Antibody variants against the RNA-binding protein KhpA

The target was the RNA-binding protein KhpA: MKSLVEHIAKALVDEPDEVLVTEQQEGDTLSITLYVHPSDVGKVIGKQGRTAKAMRSLVYAAAVPEHKRVRLDIVD

The starting antibody Fv, numbered sequentially along each chain, was: VH: QVQLVQSGAEVKKPGSSVKVSCKASGYTFINSSISWVRQAPGQGLEYLGYILLRSGSTNYNDKFKGRVTITADKSTSTAYMELSSLRSEDTAVYYCARKDRTSPEGAFDVWGQGTMVTVSS VL: DVVMTQSPLSLPVTLGQPASISCRSSQSLEYDFYPIYLYWFQQRPGQSPRRLIYKVSNRASGVPDRFSGSGSGTDFTLKISRVEAEDVGVYYCMQKLLGRATFGQGTKLEIK

Computed backbone of the complex, before any changes:
Amino acid sequence: MKSLVEHIAKALVDEPDEVLVTEQQEGDTLSITLYVHPSDVGKVIGKQGRTAKAMRSLVYAAAVPEHKRVRLDIVD
Amino acid sequence: QVQLVQSGAEVKKPGSSVKVSCKASGYTFINSSISWVRQAPGQGLEYLGYILLRSGSTNYNDKFKGRVTITADKSTSTAYMELSSLRSEDTAVYYCARKDRTSPEGAFDVWGQGTMVTVSS
Amino acid sequence: DVVMTQSPLSLPVTLGQPASISCRSSQSLEYDFYPIYLYWFQQRPGQSPRRLIYKVSNRASGVPDRFSGSGSGTDFTLKISRVEAEDVGVYYCMQKLLGRATFGQGTKLEIK
Repeated sequence: MKSLVEHIAKALVDEPDEVLVTEQQEGDTLSITLYVHPSDVGKVIGKQGRTAKAMRSLVYAAAVPEHKRVRLDIVD
Repeated sequence: QVQLVQSGAEVKKPGSSVKVSCKASGYTFINSSISWVRQAPGQGLEYLGYILLRSGSTNYNDKFKGRVTITADKSTSTAYMELSSLRSEDTAVYYCARKDRTSPEGAFDVWGQGTMVTVSS
Repeated sequence: DVVMTQSPLSLPVTLGQPASISCRSSQSLEYDFYPIYLYWFQQRPGQSPRRLIYKVSNRASGVPDRFSGSGSGTDFTLKISRVEAEDVGVYYCMQKLLGRATFGQGTKLEIK
């Protein structure tokens, strides 16, 4: 999941070298933290969160056999 | 074992500049940021800005305009804060603090010991 | 800029009694997909700040469980269930939003 999120985020941002992704398993939840440059936070979240929601949905679809929930936090 | 060690106290005249160093050890410097915070005597904490160590990108508090410059030397794991056109109200203790971006809880968890900068005529 | 307002600024407390410190932001810190970066720091006399609480309610490693944080929106609280002599110092809230951090004015906790 880490590389999927990293690949998508690098395509969306102006500072791809500042993209870092961490993932952590918390029970049935896959928790993903996406670090981006502060000026890129809005680009990754998108209007009304649409871009971040789409990214979370893609991660969920890829993780369904092993995880029941996905949490995505976007941080600077 | 994670440490931020700052340079020693400085006494400066108004109009000059000061450069404070912050040497990091015990963690992966490049995957982090260094923030600078100051505290005037008897006053609260004031945020100055930060540097992202991977890219060298900086962000500064607008209050300081072009007077603050934050840099880093990756080879020595050292960050620097330079404040120019010093005024008496810049007399403060200057702290560095880290954010380890490889840990979700690693923000502002380690602070330097502080560097007293005194600006007097 | 987000302004952080602490209340009270001075807090004399009897040993063993609870203490509560309020911190209010000039705008909501809640955004979808973006954690609430609200911190509490303790500064003992003559020392560097020490992180107590991160992301509203998470205690930092080594912080006693008598410290707790809570809040949402614009209203945040640090509680100390039973004040001990070692708790003397100044407490700061801090928010971080989109690369910009601002501190509250500080609350000086004293034993009366």

All structures and binding outcomes here were computed, and none was measured in an experiment.

The first trial combined VH Thr102Phe with VL Pro35Arg. The threonine had grazed target Thr22, and the proline had rested on target Asp73 and Val75. Predicted affinity was about the same, so the starting design remained the parent sequence. The phenylalanine reached target Leu20, while the arginine formed a salt bridge with target Asp73 but lay near positively charged target Arg71. Gains and losses may have cancelled.

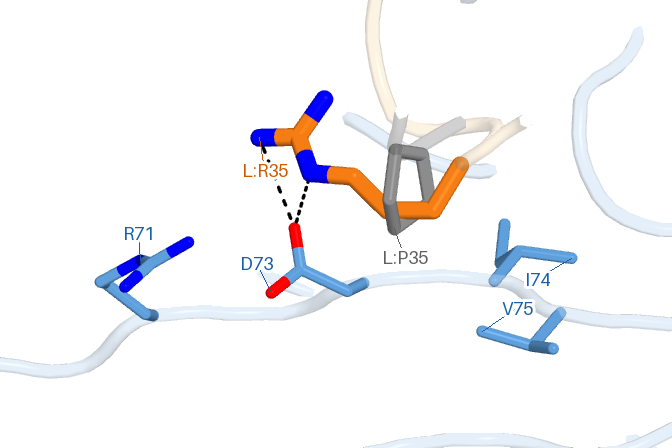
VL Pro35Arg, with the old side chain gray, the new one orange, and target Arg71, Asp73, Ile74 and Val75 blue. The close-ups each come from a single predicted structure, whose polar contacts are dashed; only those that persist from model to model count as bonds in the text.

Next came VH Leu52Ile with VL Phe33Thr. The leucine had touched target Glu18. The phenylalanine had nestled against target Gly49, Ala52, Lys53, Arg56 and Leu72, with a backbone hydrogen bond to target Ile74. The variant was predicted to bind far worse. It could not be placed reliably, perhaps because threonine was too small to replace the ring.

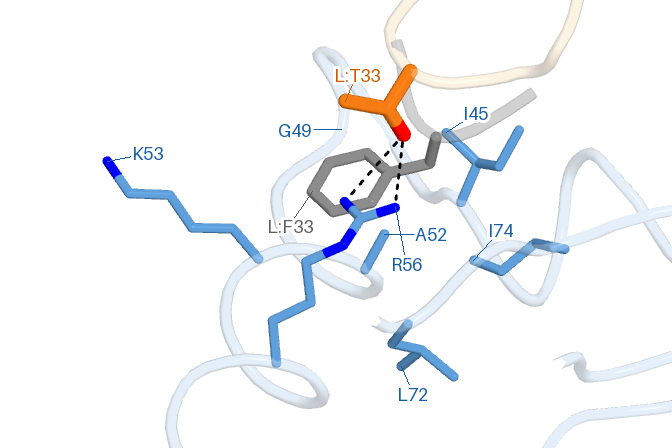
VL Phe33Thr beside target Ala52, Lys53, Arg56 and Leu72.

The third trial made VH Ser103Asp and VL Lys96Ser/Leu98Phe. The serine had brushed target Tyr35, the lysine had paired with target Asp76, and the leucine had touched target Val41 while its backbone bonded to Asp76. Predicted affinity increased, and this became the parent sequence. Of the new residues only the phenylalanine held a steady contact, against Val41, while VH Lys99 took over the salt bridge to Asp76. A larger hydrophobic surface may have helped, but no edit was isolated.

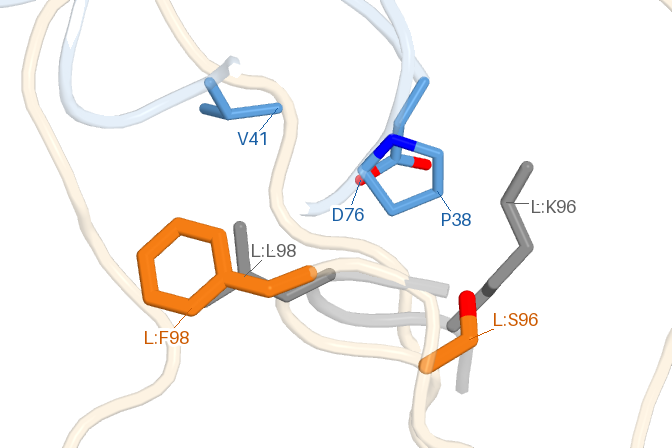
VL Lys96Ser/Leu98Phe with target Pro38, Val41 and Asp76.

VH Ser55Asp and VL Ser96Arg followed. The VH serine had hydrogen-bonded to target Glu18, whereas the VL serine had no lasting partner. The pair was computed to be favorable and was carried forward. The arginine formed a salt bridge with target Asp76, which also gained a hydrogen bond from VL Tyr37, and VH Arg54 paired with Glu18. These gains presumably outweighed placing the new aspartate near the like charges of target Glu15 and Glu18.

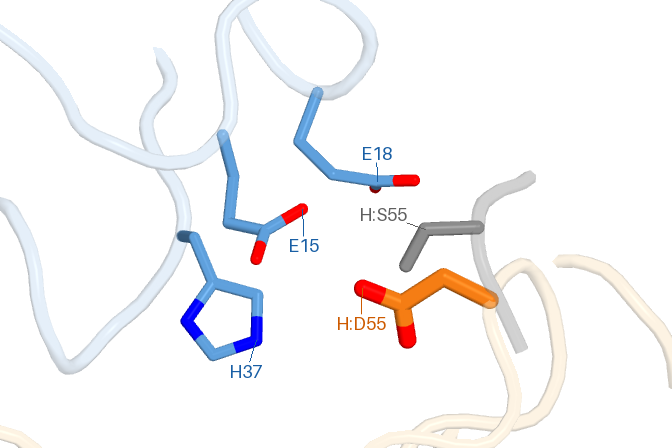
VH Ser55Asp near target Glu15, Glu18 and His37.

The fifth trial joined VH Lys99Arg to VL Arg96Lys/Phe98Leu. Both original basic residues had held target Asp76, and the phenylalanine had covered target Val41. Predicted affinity decreased sharply. With no dependable model of the complex, contacts could not explain why, but keeping the same charges was evidently not enough.

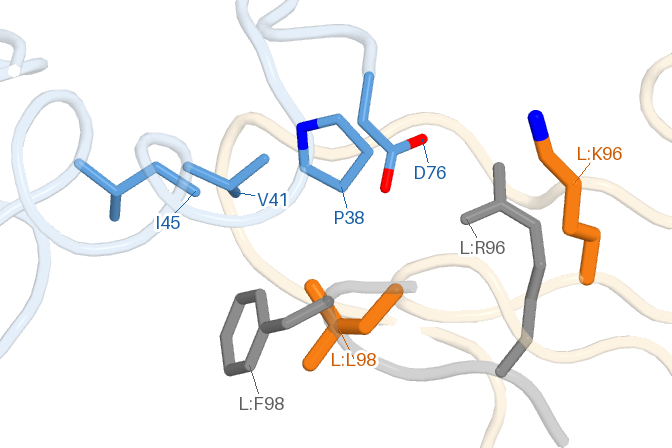
VL Arg96Lys/Phe98Leu with target Pro38, Val41, Ile45 and Asp76.

VH Arg54Asn was then paired with VL Phe33Asp. The arginine had bridged to target Glu18, and the ring had lain between the target helix bearing Ala52 and the strand bearing Leu72 and Ile74. This design was predicted to bind much more weakly. No convincing arrangement emerged, and putting a charge against that largely nonpolar patch was one plausible cause.

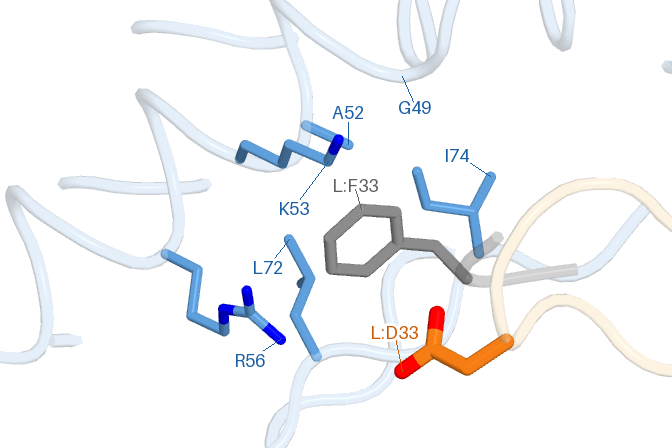
VL Phe33Asp, overlaid on the earlier design's pose, near target Ala52, Arg56, Leu72 and Ile74.

The seventh trial was VL Tyr37Gln/Arg96Ile/Phe98Val. The tyrosine and arginine had engaged target Asp76, and the phenylalanine had leaned on target Val41. The combination was computed to be strongly unfavorable. Neither glutamine nor isoleucine kept a steady contact, and valine only skimmed target Pro38 and Ser39. The smaller side chains apparently gave up polar and hydrophobic contacts together.

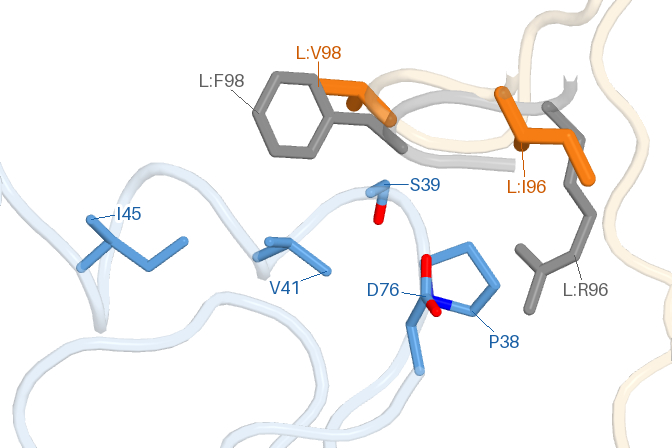
VL Arg96Ile/Phe98Val beside target Pro38, Ser39, Val41 and Asp76.

VL Tyr37Gln/Arg96Asp changed the same partners of target Asp76 while keeping VL Phe98. It too was predicted to bind far worse. Both new residues made only glancing contact with Asp76, and VH Lys99 traded its bond to that residue's backbone for a salt bridge. Setting one carboxylate near another probably added to the cost of the lost bonds.

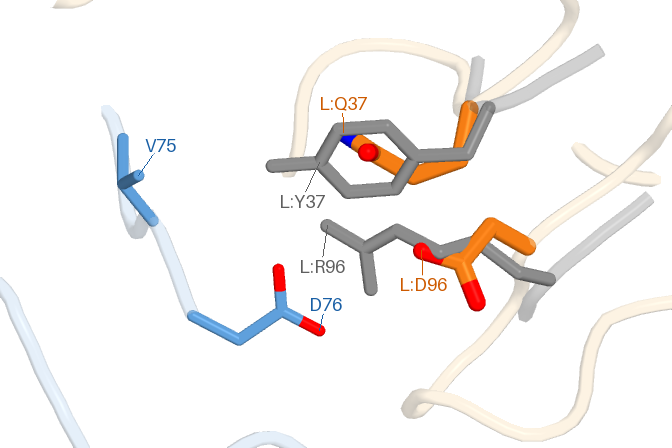
VL Tyr37Gln/Arg96Asp with target Val75 and Asp76.

The ninth trial brought together VH Arg101Phe and VL Tyr31Glu/Gly99Arg. The arginine had formed a salt bridge with target Glu18. The tyrosine had lightly touched target Ile45, as had the glycine target Pro38 and Asp76. A large decrease in predicted affinity followed. The binding geometry was uncertain, so the removal of a positive partner for Glu18 was only one candidate explanation.

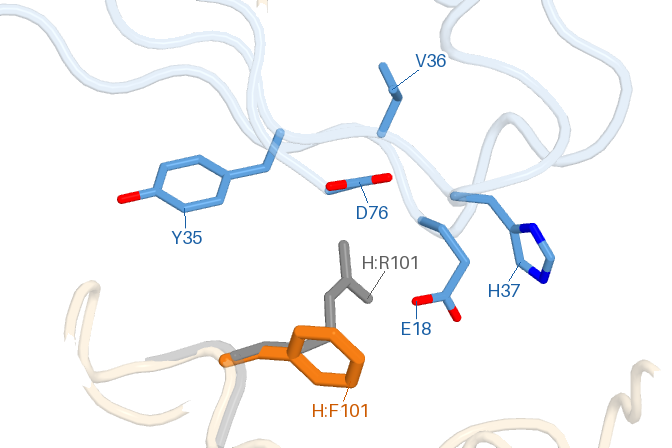
VH Arg101Phe, superimposed on the earlier design's pose, near target Glu18, Tyr35 and His37.

VL Phe98His was tested alone, changing the ring that sat on target Val41. The edit was computed to be highly unfavorable, and no reliable complex was obtained. Histidine is also aromatic, but it is smaller and more polar, which suggested that hydrophobic character mattered opposite this valine.

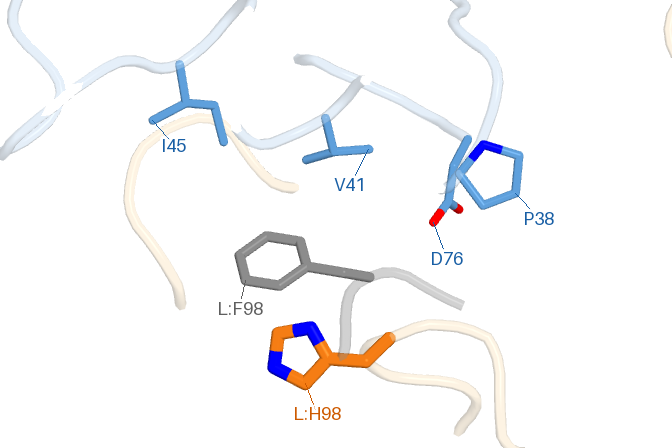
VL Phe98His among target Pro38, Val41, Ile45 and Asp76.

The eleventh trial made VH Arg54Ser and VL Tyr34Met/Gly99Gln. The arginine had paired with target Glu18, the tyrosine had covered target Val41 and Ile45 while hydrogen-bonding to target Asp76, and the glycine had made little contact. The variant was predicted to bind much more weakly. Serine still hydrogen-bonded to Glu18, methionine kept the hydrophobic neighbors, and glutamine reached target Pro38 and the Asp76 backbone. These contacts seemingly could not replace the salt bridge and the tyrosine's hold on Asp76.

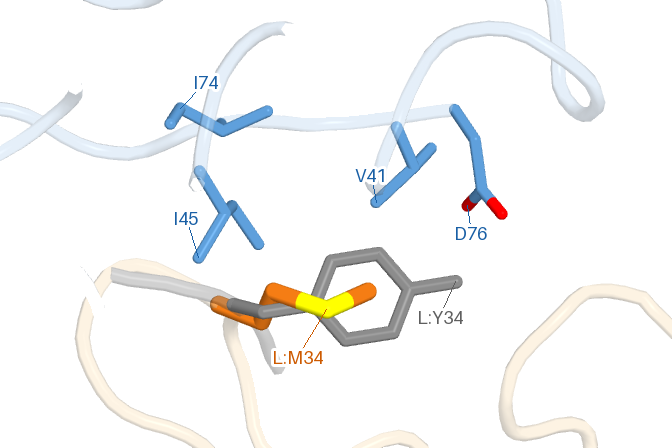
VL Tyr34Met with target Val41, Ile45, Ile74 and Asp76.

VL Phe33His/Arg96Gln/Phe98Tyr then altered the residues facing the target's Ala52 patch, Asp76 and Val41, respectively. Predicted affinity decreased greatly. There was no trustworthy structure to inspect, but both rings had become more polar and a positive charge had gone, and any of those changes could have contributed.

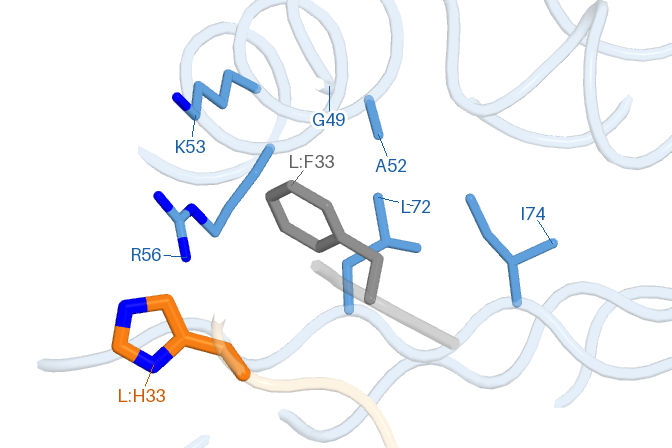
VL Phe33His, laid over the earlier design's pose, beside target Ala52, Lys53, Arg56 and Leu72.

The thirteenth trial combined VH Asp55Ser with VL Asp32Pro/Phe33Gly. The VH aspartate had sat near target Glu15 and Glu18, the VL aspartate had grazed target Ile45 and Lys53, and the ring had spanned the target's helix and strand. This set was predicted to bind far worse. Serine regained hydrogen bonds to Glu18 and proline touched target Gln48, but glycine offered only a backbone bond to target Arg56. Losing the ring's packing probably dominated.

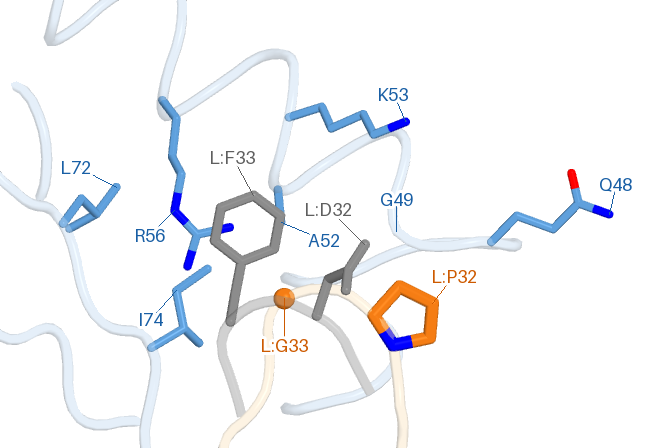
VL Asp32Pro/Phe33Gly near target Gln48, Ala52, Arg56 and Ile74.

VH Lys99Thr replaced a lysine that had hydrogen-bonded to the backbone of target Asp76. On its own, it was computed to be strongly unfavorable. Threonine made no lasting contact, most likely because it lacked the length to reach this acidic site, and it brought no complementary charge.

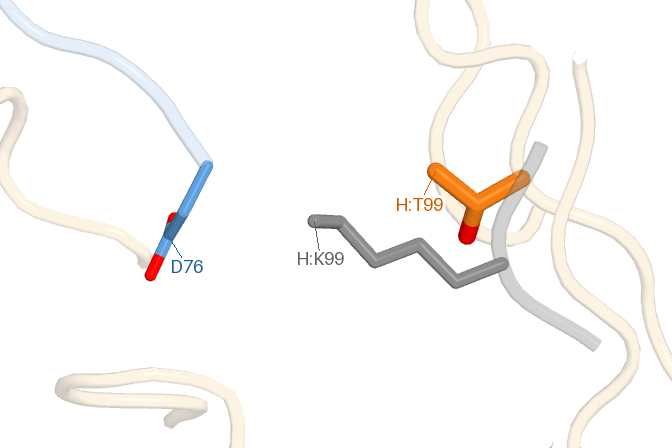
VH Lys99Thr and target Asp76.

The fifteenth trial was VH Tyr50Gln/Arg101Asn. The tyrosine had skimmed target His37 and Pro38, and the arginine had paired with target Glu18. The design was predicted to bind much worse, and its position on the target was unresolved. As in the ninth trial, losing VH Arg101 was a reasonable suspect, though again it was not the only edit.

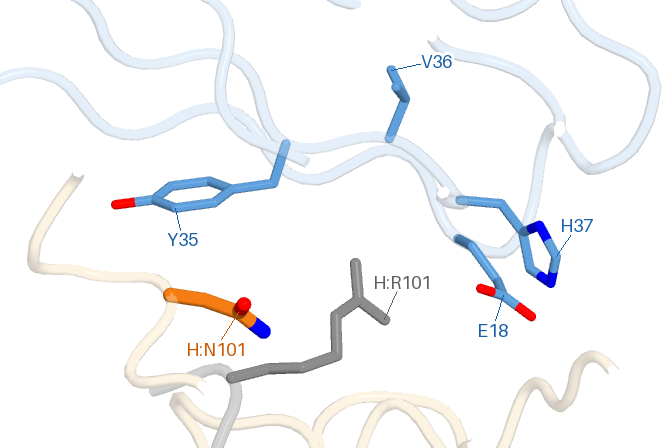
VH Arg101Asn with target Glu18, Tyr35, Val36 and His37.

VH Asp55Tyr came next, with VL Phe33Gln/Arg96Glu. The aspartate had neighbored target Glu15 and Glu18, the ring had occupied the patch around target Ala52, and the arginine had bridged to target Asp76. Predicted affinity decreased steeply. No credible complex was found, though removing the ring and reversing the charge beside Asp76 were both likely costs.

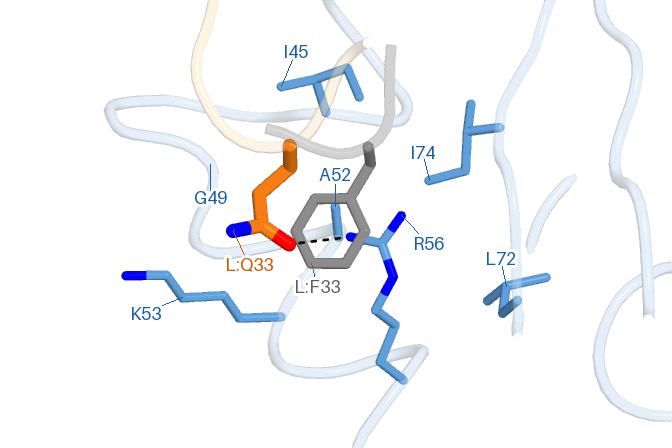
VL Phe33Gln beside target Ala52, Lys53, Arg56 and Ile74.

The seventeenth trial made VH Asp55Ser alone, at the aspartate close to target Glu15 and Glu18. This variant was predicted to bind more tightly and became the parent sequence. Serine hydrogen-bonded to Glu18 through its side chain and backbone, and presumably relieved repulsion, although VH Arg54 lost its salt bridge. The design now differed from that of the third trial only by VL Ser96Arg, so the predicted gain between them belonged to that arginine.

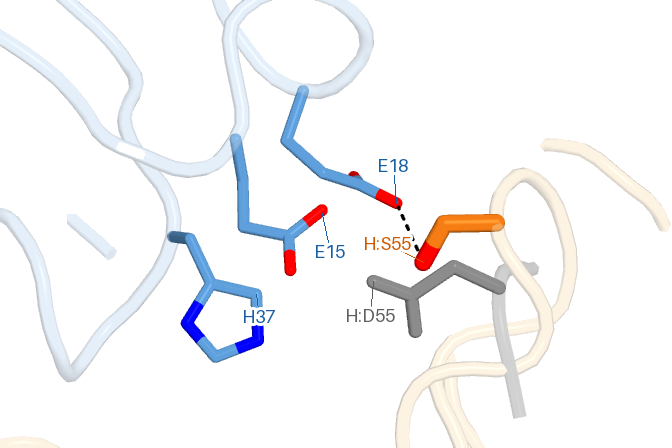
VH Asp55Ser near target Glu15, Glu18 and His37.

VL Asp32Phe/Phe33Ile/Tyr37Ile followed. The aspartate had brushed target Ile45, the phenylalanine had contacted both helix and strand, and the tyrosine had hydrogen-bonded to target Asp76. The edits were computed to be very unfavorable. The new VL Phe32 lay against target Ile45, Gln48 and Gly49, but VL Ile33 kept only target Ala52 and Arg56, and VL Ile37 had no steady partner. An adjacent ring apparently could not make up for letting go of the strand and Asp76.

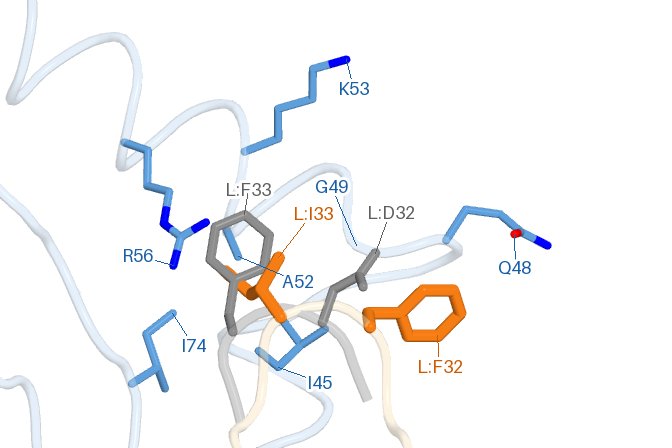
VL Asp32Phe/Phe33Ile with target Ile45, Gln48, Gly49, Ala52 and Arg56.

The best design overall came from the seventeenth trial and carried VH Ser103Asp and VL Lys96Arg/Leu98Phe relative to the start. It was predicted to bind far better than the starting design, with moderate confidence in the modelled interface.

Its sequence was: VH: QVQLVQSGAEVKKPGSSVKVSCKASGYTFINSSISWVRQAPGQGLEYLGYILLRSGSTNYNDKFKGRVTITADKSTSTAYMELSSLRSEDTAVYYCARKDRTDPEGAFDVWGQGTMVTVSS VL: DVVMTQSPLSLPVTLGQPASISCRSSQSLEYDFYPIYLYWFQQRPGQSPRRLIYKVSNRASGVPDRFSGSGSGTDFTLKISRVEAEDVGVYYCMQRLFGRATFGQGTKLEIK

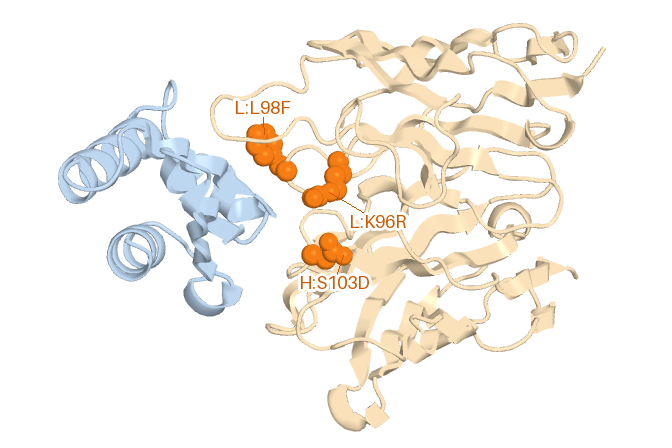
The whole final complex, with the target pale blue, the binder pale orange, and side chains that differ from the start as orange spheres.

Taken together, the predictions favored surrounding target Asp76 with long basic side chains and hydrogen-bond donors: VL Arg96, VH Lys99, VL Tyr34 and VL Tyr37. They also favored hydrophobic rings, with VL Phe98 on target Val41 and VL Phe33 between the target's Ala52 helix and Leu72 strand. At target Glu18, they preferred a small neutral donor, VH Ser55, alongside the positive VH Arg101. The evidence was most direct for VH Ser55, VH Lys99, VL Arg96 and VL Phe98, since the others changed only in combinations. The predictions argued against acidic residues facing target Glu18 or Asp76, against shortening the side chains that reached Asp76, and against smaller or more polar replacements for either phenylalanine.